# Computed variants of a minibinder against a colicin D immunity protein domain-containing protein

The target is the colicin D immunity protein domain-containing protein from Deltaproteobacteria bacterium.

Target sequence: MTKRQKECLREYITLLRDFVAGKIDSAAFETSYLKKFKTEETELPEFAFLALDRLFADVDAYCGDINLRPSTLDGIGDEELRTSAKRALSQLAQIA

Starting binder, the first running best: MSEIAEEKLEEITLILNRYAGRVIRAPRREDGVIKLVPGYAVIIDLDSREEAEELKAELEEIISSLPEHERARYTVRITKENDVYIFLRKQ

Computed backbone of the complex, before any changes:
């Protein structure tokens, strides 16, 4: 991996660690992750992209207001989001 | 990649380039040129769900003309923020 690719992955890892550790809440994580992923111009290896894309789909499905989540739909809550972030962090840590 | 798969990828690329000013993510962006490269996603920010649904339908029509194994390589989604996401998987 190039220096830029390594720096890019470290930025994602930092954001994920902060969320998993509880330094930022789910809403702040949602906002930051969506913006970072949606505007990402760094070409990452496909395996890293797939880990981040899987998490992107879960963040996109996240709804923090339980009254707005239909009980039978694909929406996810705080606990599911944190589990998804932990999985992505584990996958990225194997690279770094 | 088969000749038909390349032809349809070019058709998709032409559609994406109509939206070049709205692209917020692409694998390699050159001035006015968007390419959908296997292993990378393109994300286009649209103003409304209606706009996003129209673009998704246009892309899916082209994708639907491909053999099943080629169709399976494409993912087209609309995000809750009305972005159109298209990704072409490596096999």

All structures and all effects on binding described here are estimates from a structure prediction model, plausible at best, and none has been measured.

1. The first variant carried R25D, in a binder loop. Predicted affinity fell greatly, and the mutation was dropped. In the starting design, the side chain of Arg25 hydrogen-bonded to the backbone of the target's Phe37 and lay against its Lys38. The model gave Asp25 no reliable position. Charge may have contributed: the target's Glu40 and Glu41 are nearby, and an acidic side chain would be expected to be repelled by them.

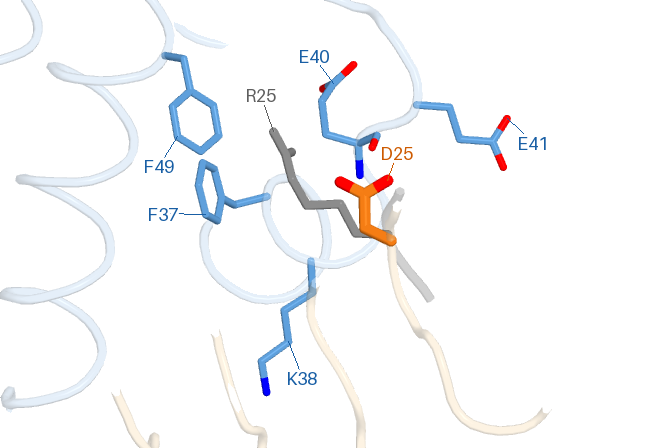
Binder mutation R25D beside target residues Phe37, Lys38, Glu40, Glu41 and Phe49, with the old side chain gray, the new one orange and the target's residues blue. Throughout, dashed lines are the polar contacts of just the one model drawn; the discussion ignores those that don't recur across predictions.

2. The next variant combined P27G, in the same loop, with I43V, in the binder's first strand. There was a large predicted loss, so neither was kept. Pro27 had made only slight contact with the target's Glu43, whereas Ile43 had rested on Lys38. Neither replacement could be placed with confidence. Val is smaller than Ile and Gly lacks a side chain, but the pair cannot show which change mattered.

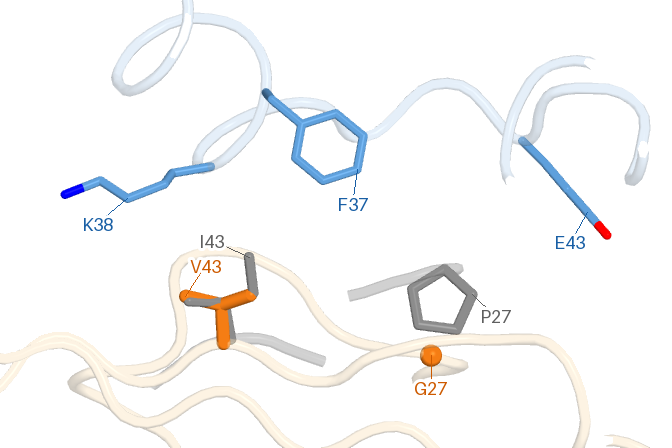
Binder mutations P27G and I43V with target residues Phe37, Lys38 and Glu43.

3. Y40K changed a residue in the first strand. Predicted affinity stayed about the same, and the running best was retained. Tyr40 had hydrogen-bonded to the target's Glu43 and lain against it; Lys40 kept the contact and formed a salt bridge with the same residue. Elsewhere, the side chain of the binder's Lys80 lost a hydrogen bond to the backbone of Asp60. A positive charge suits an acidic partner, which may be why Lys could stand in for Tyr here.

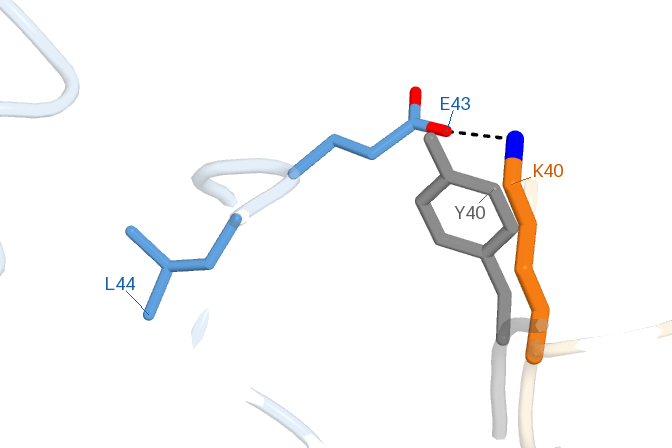
Binder mutation Y40K near target residues Glu43 and Leu44.

4. This variant paired R25Y, in the loop, with F87I, in the third strand. Predicted affinity decreased greatly, and both mutations were set aside. Arg25 had its hydrogen bond to the backbone of Phe37 and its contact with Lys38, while Phe87 had covered the target's Phe49 and Leu50. The new residues had no dependable modelled positions. Ile87 would remain nonpolar but lose the aromatic ring; whether that or the change at position 25 did the damage is unresolved.

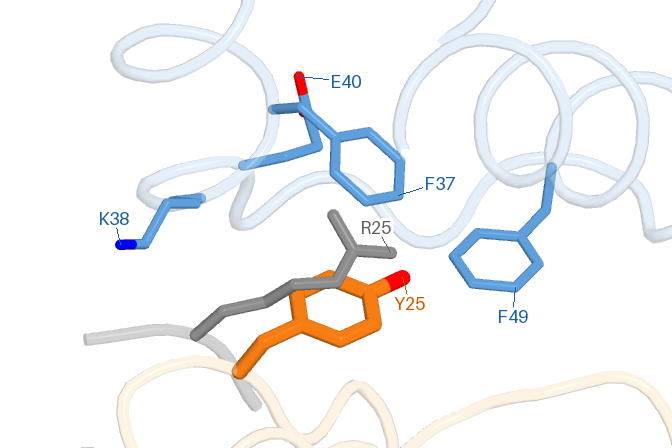
Binder mutation R25Y with target residues Phe37, Lys38, Glu40 and Phe49.

5. R25I was then tried alone. The result was a large predicted loss, leaving the running best in place. Ile cannot reproduce the side-chain hydrogen bond that Arg25 made to the backbone of the target's Phe37, nor does it carry a charge. Its own contacts could not be read reliably from the model, so they do not establish why the variant fared so poorly.

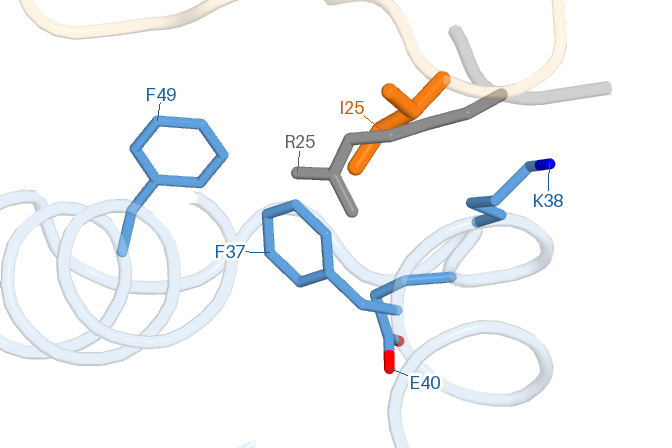
Binder mutation R25I with target residues Phe37, Lys38, Glu40 and Phe49.

6. I43L, in the first strand, was joined by Y85P, in the third. Predicted affinity fell by a large margin, and neither mutation was carried forward. Ile43 had touched the target's Lys38; Tyr85 had hydrogen-bonded to Asp53 and rested against Asp53 and Phe56. Neither new residue was placed confidently. Pro85 has no hydroxyl or aromatic ring with which to replace Tyr's contacts, a likely handicap, though the share due to I43L is unknown.

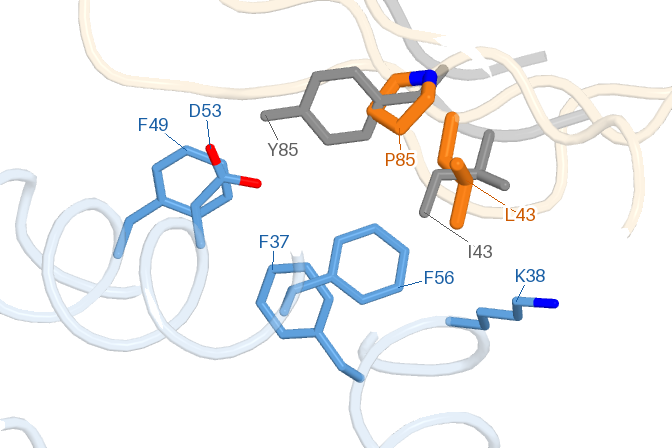
Binder mutations I43L and Y85P near target residues Phe37, Lys38, Phe49, Asp53 and Phe56.

7. G21E and E81D, both in loops, were made together. Predicted affinity was essentially unchanged, so the running best stood. Position 21 had no steady contact with the target before or after. At position 81, Asp preserved Glu's salt bridge with the target's Lys38. Both side chains are acidic, which probably explains why this exchange was tolerated.

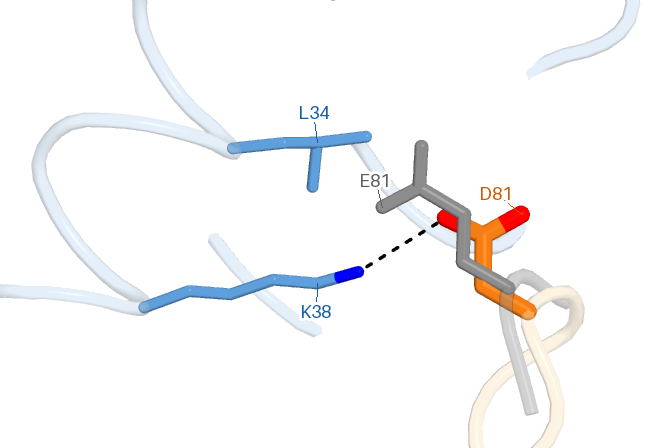
Binder mutation E81D facing target residues Leu34 and Lys38.

8. G39D placed an acidic side chain in the first strand. Predicted affinity declined, and Gly39 was retained. This Gly had lain at the edge of the interface, making slight contact with the target's Glu46 and Phe49. Asp39 had no trustworthy modelled position. Repulsion between Asp39 and the like-charged Glu46 is a plausible reason for the loss.

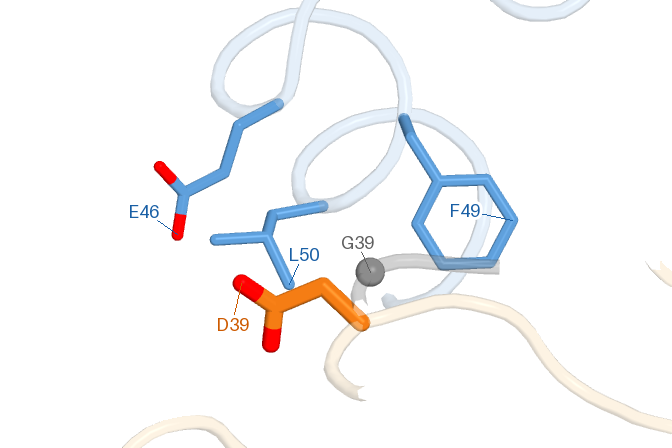
Binder mutation G39D near target residues Glu46, Phe49 and Leu50.

9. Y85W exchanged one aromatic residue for another in the third strand. It brought a large predicted loss and was rejected. Tyr85 had combined a hydrogen bond to the target's Asp53 with contact against Asp53 and Phe56. Trp is larger and lacks Tyr's hydroxyl, so it may have been unable to fill both roles, although its new contacts could not be determined with confidence.

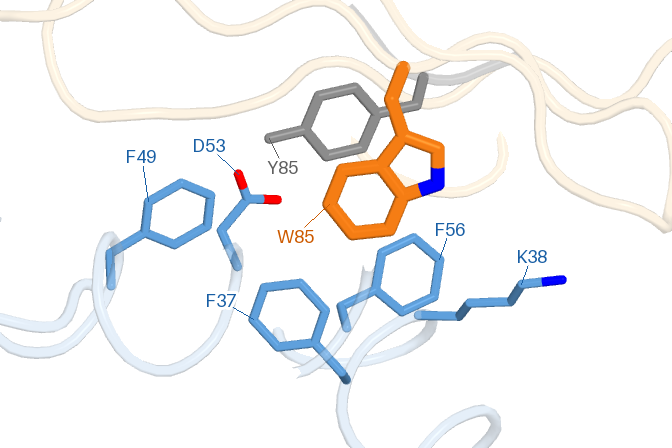
Binder mutation Y85W with target residues Phe37, Lys38, Phe49, Asp53 and Phe56.

10. I43L returned, this time with E81D. Predicted affinity fell, less severely than in the largest losses, and the running best was unchanged. Ile43 had contacted the target's Lys38, and Glu81 had formed a salt bridge with that same residue. Here neither replacement was positioned reliably. Leu and Ile are similar in size but differ in shape, so a poorer fit at position 43 is possible; this variant alone does not separate the two mutations.

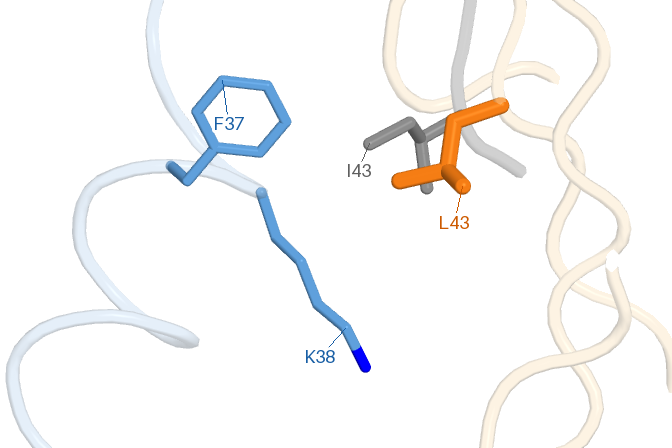
Binder mutation I43L with target residues Phe37 and Lys38.

11. E81D was next made by itself. Predicted affinity held about level, and Glu81 stayed in the running best. Asp81 again formed the salt bridge with the target's Lys38, consistent with a need for negative charge rather than for Glu in particular. The comparison also clarifies two earlier variants: G21E appears to have added little effect, and the loss in variant 10 points towards I43L.

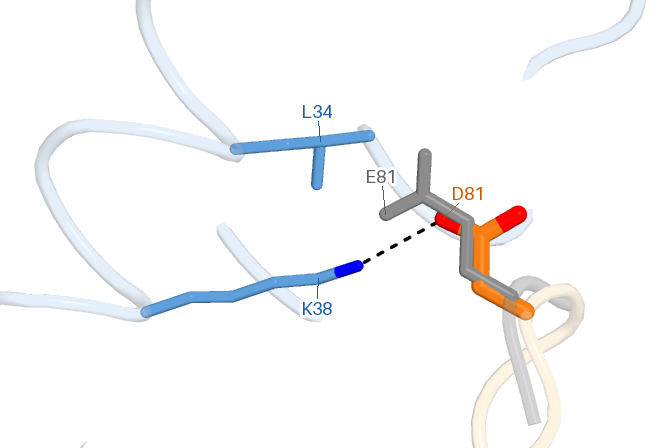
Binder mutation E81D facing target residues Leu34 and Lys38.

12. A41R, in the first strand, accompanied F87Y, in the third. Predicted affinity decreased, and both were discarded. Arg41 gained side-chain hydrogen bonds to the backbone of the target's Phe37 and Glu40, and touched Phe37 and Phe49. Tyr87 hydrogen-bonded to Glu46 and kept contact with Phe49, but not Leu50. Meanwhile, the binder's Ile24 and Ile43 lost contact with Lys38, and Arg25 lost its hydrogen bond to Phe37's backbone. The much larger Arg41 may have disturbed these neighbors, but the two mutations were not separated.

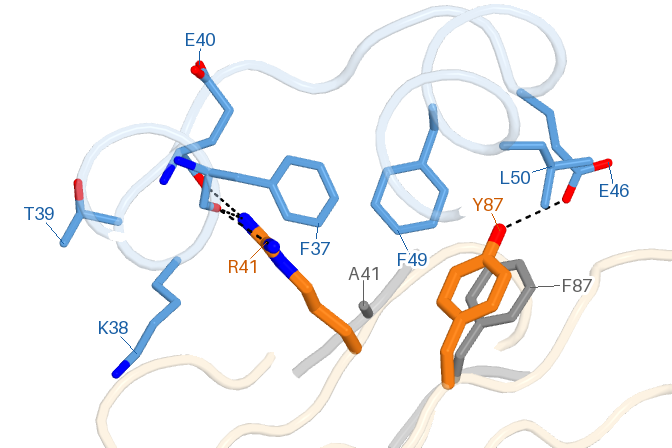
Binder mutations A41R and F87Y near target residues Phe37, Lys38, Thr39, Glu40, Glu46, Phe49 and Leu50.

13. R77N altered the second strand. Predicted affinity fell greatly, and Arg77 was kept. Its positive side chain had formed a salt bridge with the target's Asp53. Asn is polar but uncharged and cannot replace that interaction, a probable contributor to the loss. Its modelled position was too uncertain to show what it contacted instead.

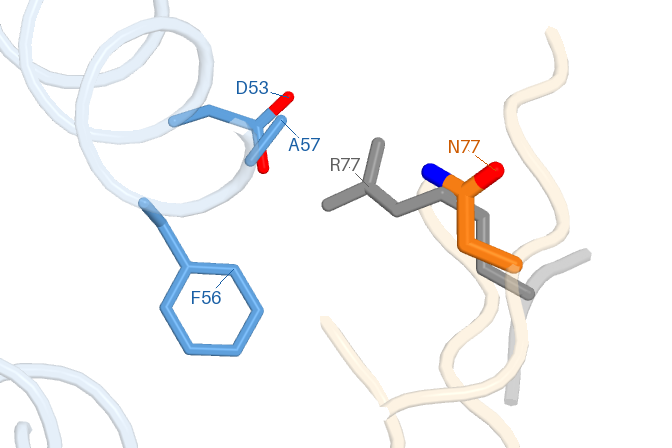
Binder mutation R77N with target residues Asp53, Phe56 and Ala57.

14. K80E and E81P changed adjacent loop residues. The variant suffered a large predicted loss and was not adopted. Lys80 had formed a salt bridge with the target's Glu30, touched Asp60, and made side-chain hydrogen bonds to the backbone of Asp60 and Tyr62; its own backbone also bonded to Asp60. Glu81 had paired with Lys38. Glu80 would bring negative charge towards acidic residues, while Pro81 could not form a salt bridge. Neither was confidently placed, and their effects cannot be divided.

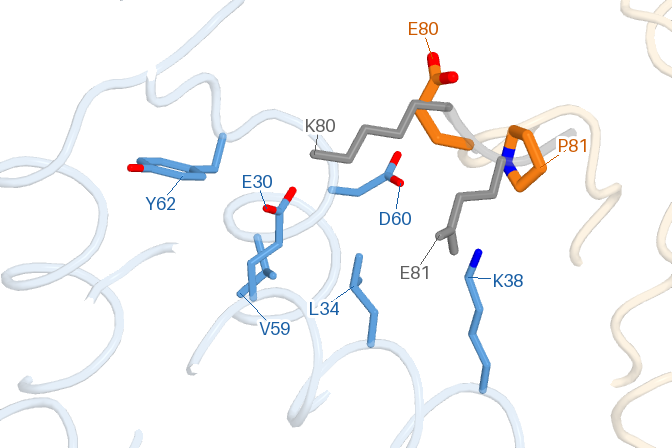
Binder mutations K80E and E81P near target residues Glu30, Leu34, Lys38, Val59, Asp60 and Tyr62.

15. I24S and K80E were combined across two loops. Predicted affinity fell, and neither mutation entered the running best. Ile24 had rested on the target's Lys38; Ser24 instead hydrogen-bonded through its side chain to that residue's backbone. Glu80 kept its backbone hydrogen bond and contact with Asp60, but lost the salt bridge with Glu30 and set like charges close together at Asp60. That repulsion is a reasonable suspect, though I24S may also have contributed.

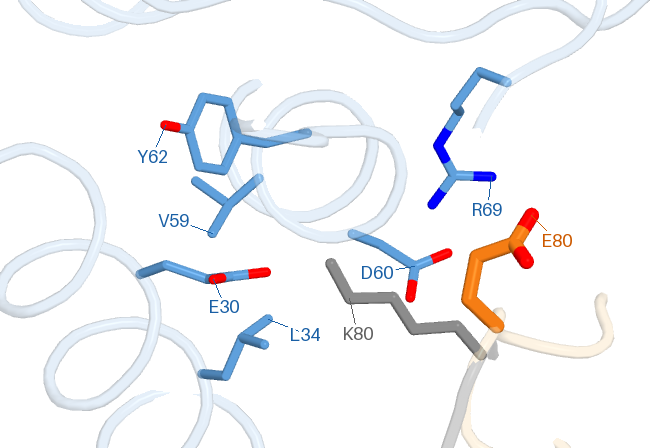
Binder mutation K80E with target residues Glu30, Leu34, Val59, Asp60, Tyr62 and Arg69.

16. I24A and R89A, both in loops, were made together. Predicted affinity increased, and both mutations were carried into the new running best. Ala24 retained contact with the target's Lys38, while position 89 gave up only a slight touch on Glu46. Arg25 gained contact with Phe37 and Glu40, and Tyr40 exchanged its hydrogen bond to Glu43 for one to Leu44's backbone. Ile43's contact with Lys38 and Arg77's salt bridge with Asp53 disappeared. These mixed changes do not clearly explain the gain or assign it to either mutation.

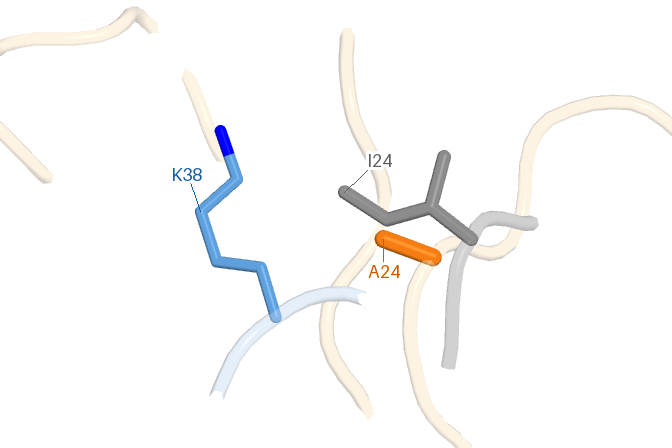
Binder mutation I24A beside target residue Lys38.

17. E81R was tested on this new background. Predicted affinity fell, and Glu81 was retained. Arg81 formed salt bridges with the target's Glu30 and Asp60, touched Leu34 and hydrogen-bonded to Asp60's backbone. However, it gave up the salt bridge with Lys38, and the binder's Lys80 lost its own with Glu30. Reversing the charge near Lys38 may have outweighed the new contacts.

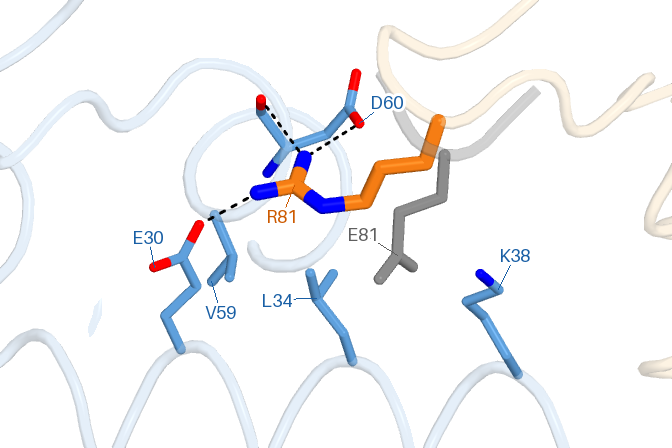
Binder mutation E81R with target residues Glu30, Leu34, Lys38, Val59 and Asp60.

18. I43V was now made alone. It produced a predicted loss, and Ile43 remained. In the running best, Ile43 lay against the target's Phe37 and Phe56; Val43 kept no steady contact. Val's smaller side chain probably covers these aromatic residues less well.

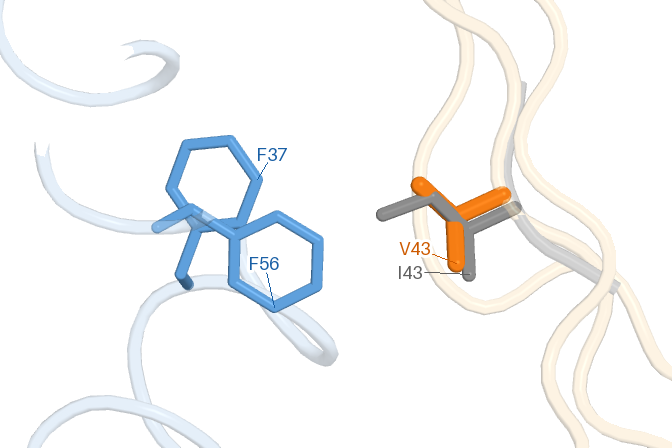
Binder mutation I43V with target residues Phe37 and Phe56.

19. R25G removed the side chain at position 25. Predicted affinity rose greatly, and the mutation joined I24A and R89A in the running best. Arg25's side-chain contacts with the target's Phe37, Glu40 and Phe49 vanished, but the backbone hydrogen bond with Lys38 remained. Nearby, Ala26 gained a backbone hydrogen bond with Glu40 and contact with Glu41, and Arg28 reached Glu43. Phe87 lost contact with Phe49. Gly's small size may let the loop settle closer, whereas Asp, Ile and Tyr all retain side chains; those were tried on the earlier background, so the comparison is not exact.

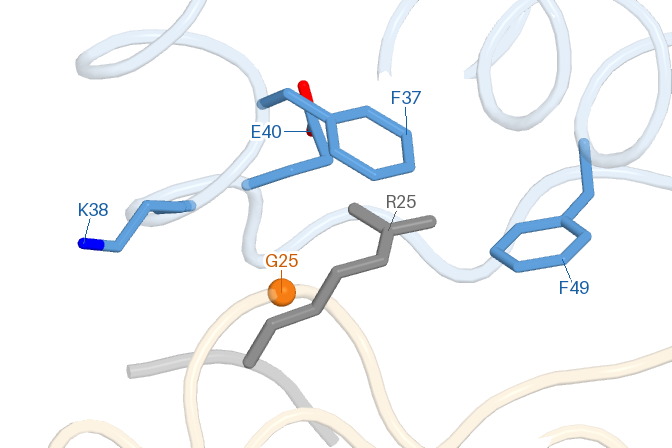
Binder mutation R25G near target residues Phe37, Lys38, Glu40 and Phe49.

The last variant is the best overall, with a large predicted gain over the starting design. It carries I24A, R25G and R89A.

Final binder sequence: MSEIAEEKLEEITLILNRYAGRVAGAPRREDGVIKLVPGYAVIIDLDSREEAEELKAELEEIISSLPEHERARYTVRITKENDVYIFLAKQ

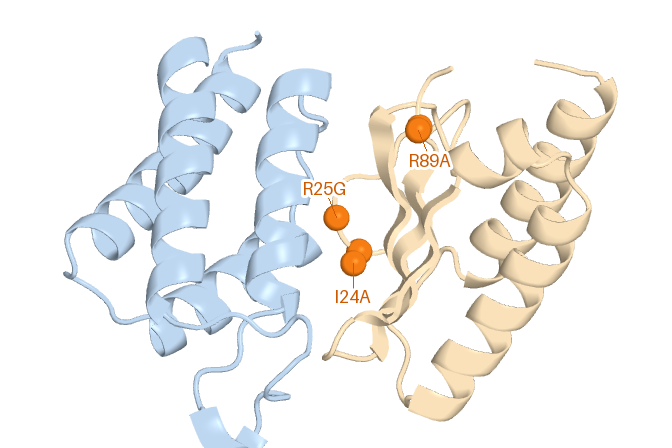
The whole final complex, with the target pale blue, the binder pale orange and the side chains that differ from the start shown as orange spheres.

What this target wants from a binder, as far as the predictions show, is a small loop residue, a well-fitted nonpolar and aromatic center, and charges matched to its own. At position 25, the predictions favor Gly over Arg, and Asp and Ile fared poorly. Ala at 24 is compatible with the best design, but its separate benefit is unproven, as is that of Ala89.

Ile43 is best kept: Val lowered predicted affinity, and Leu appears to as well. Tyr85 suits Asp53 and Phe56, and even Trp was a poor substitute. Phe87 and Ala41 also face the target's nonpolar surface, but their replacements were tested only in combinations.

Near Lys38, position 81 favors an acid, either Glu or Asp; Asp45 and Asp83 also pair with Lys38 in the final model, though neither was varied. Towards Glu30, Asp53 and Asp60, positive charge is favored at 77 and probably at 80, where Glu appeared only in losing pairs. Arg28 and Lys90 similarly match Glu43 and Glu46, but were not tested. Position 40 accepted Lys in place of Tyr in the starting design.

The predictions advise against an acid at 39, loss of charge at 77 and reversed charge at 81. They also caution against counting contacts: Arg81 gained several and still lost predicted affinity, while Gly25 gave up several and gained.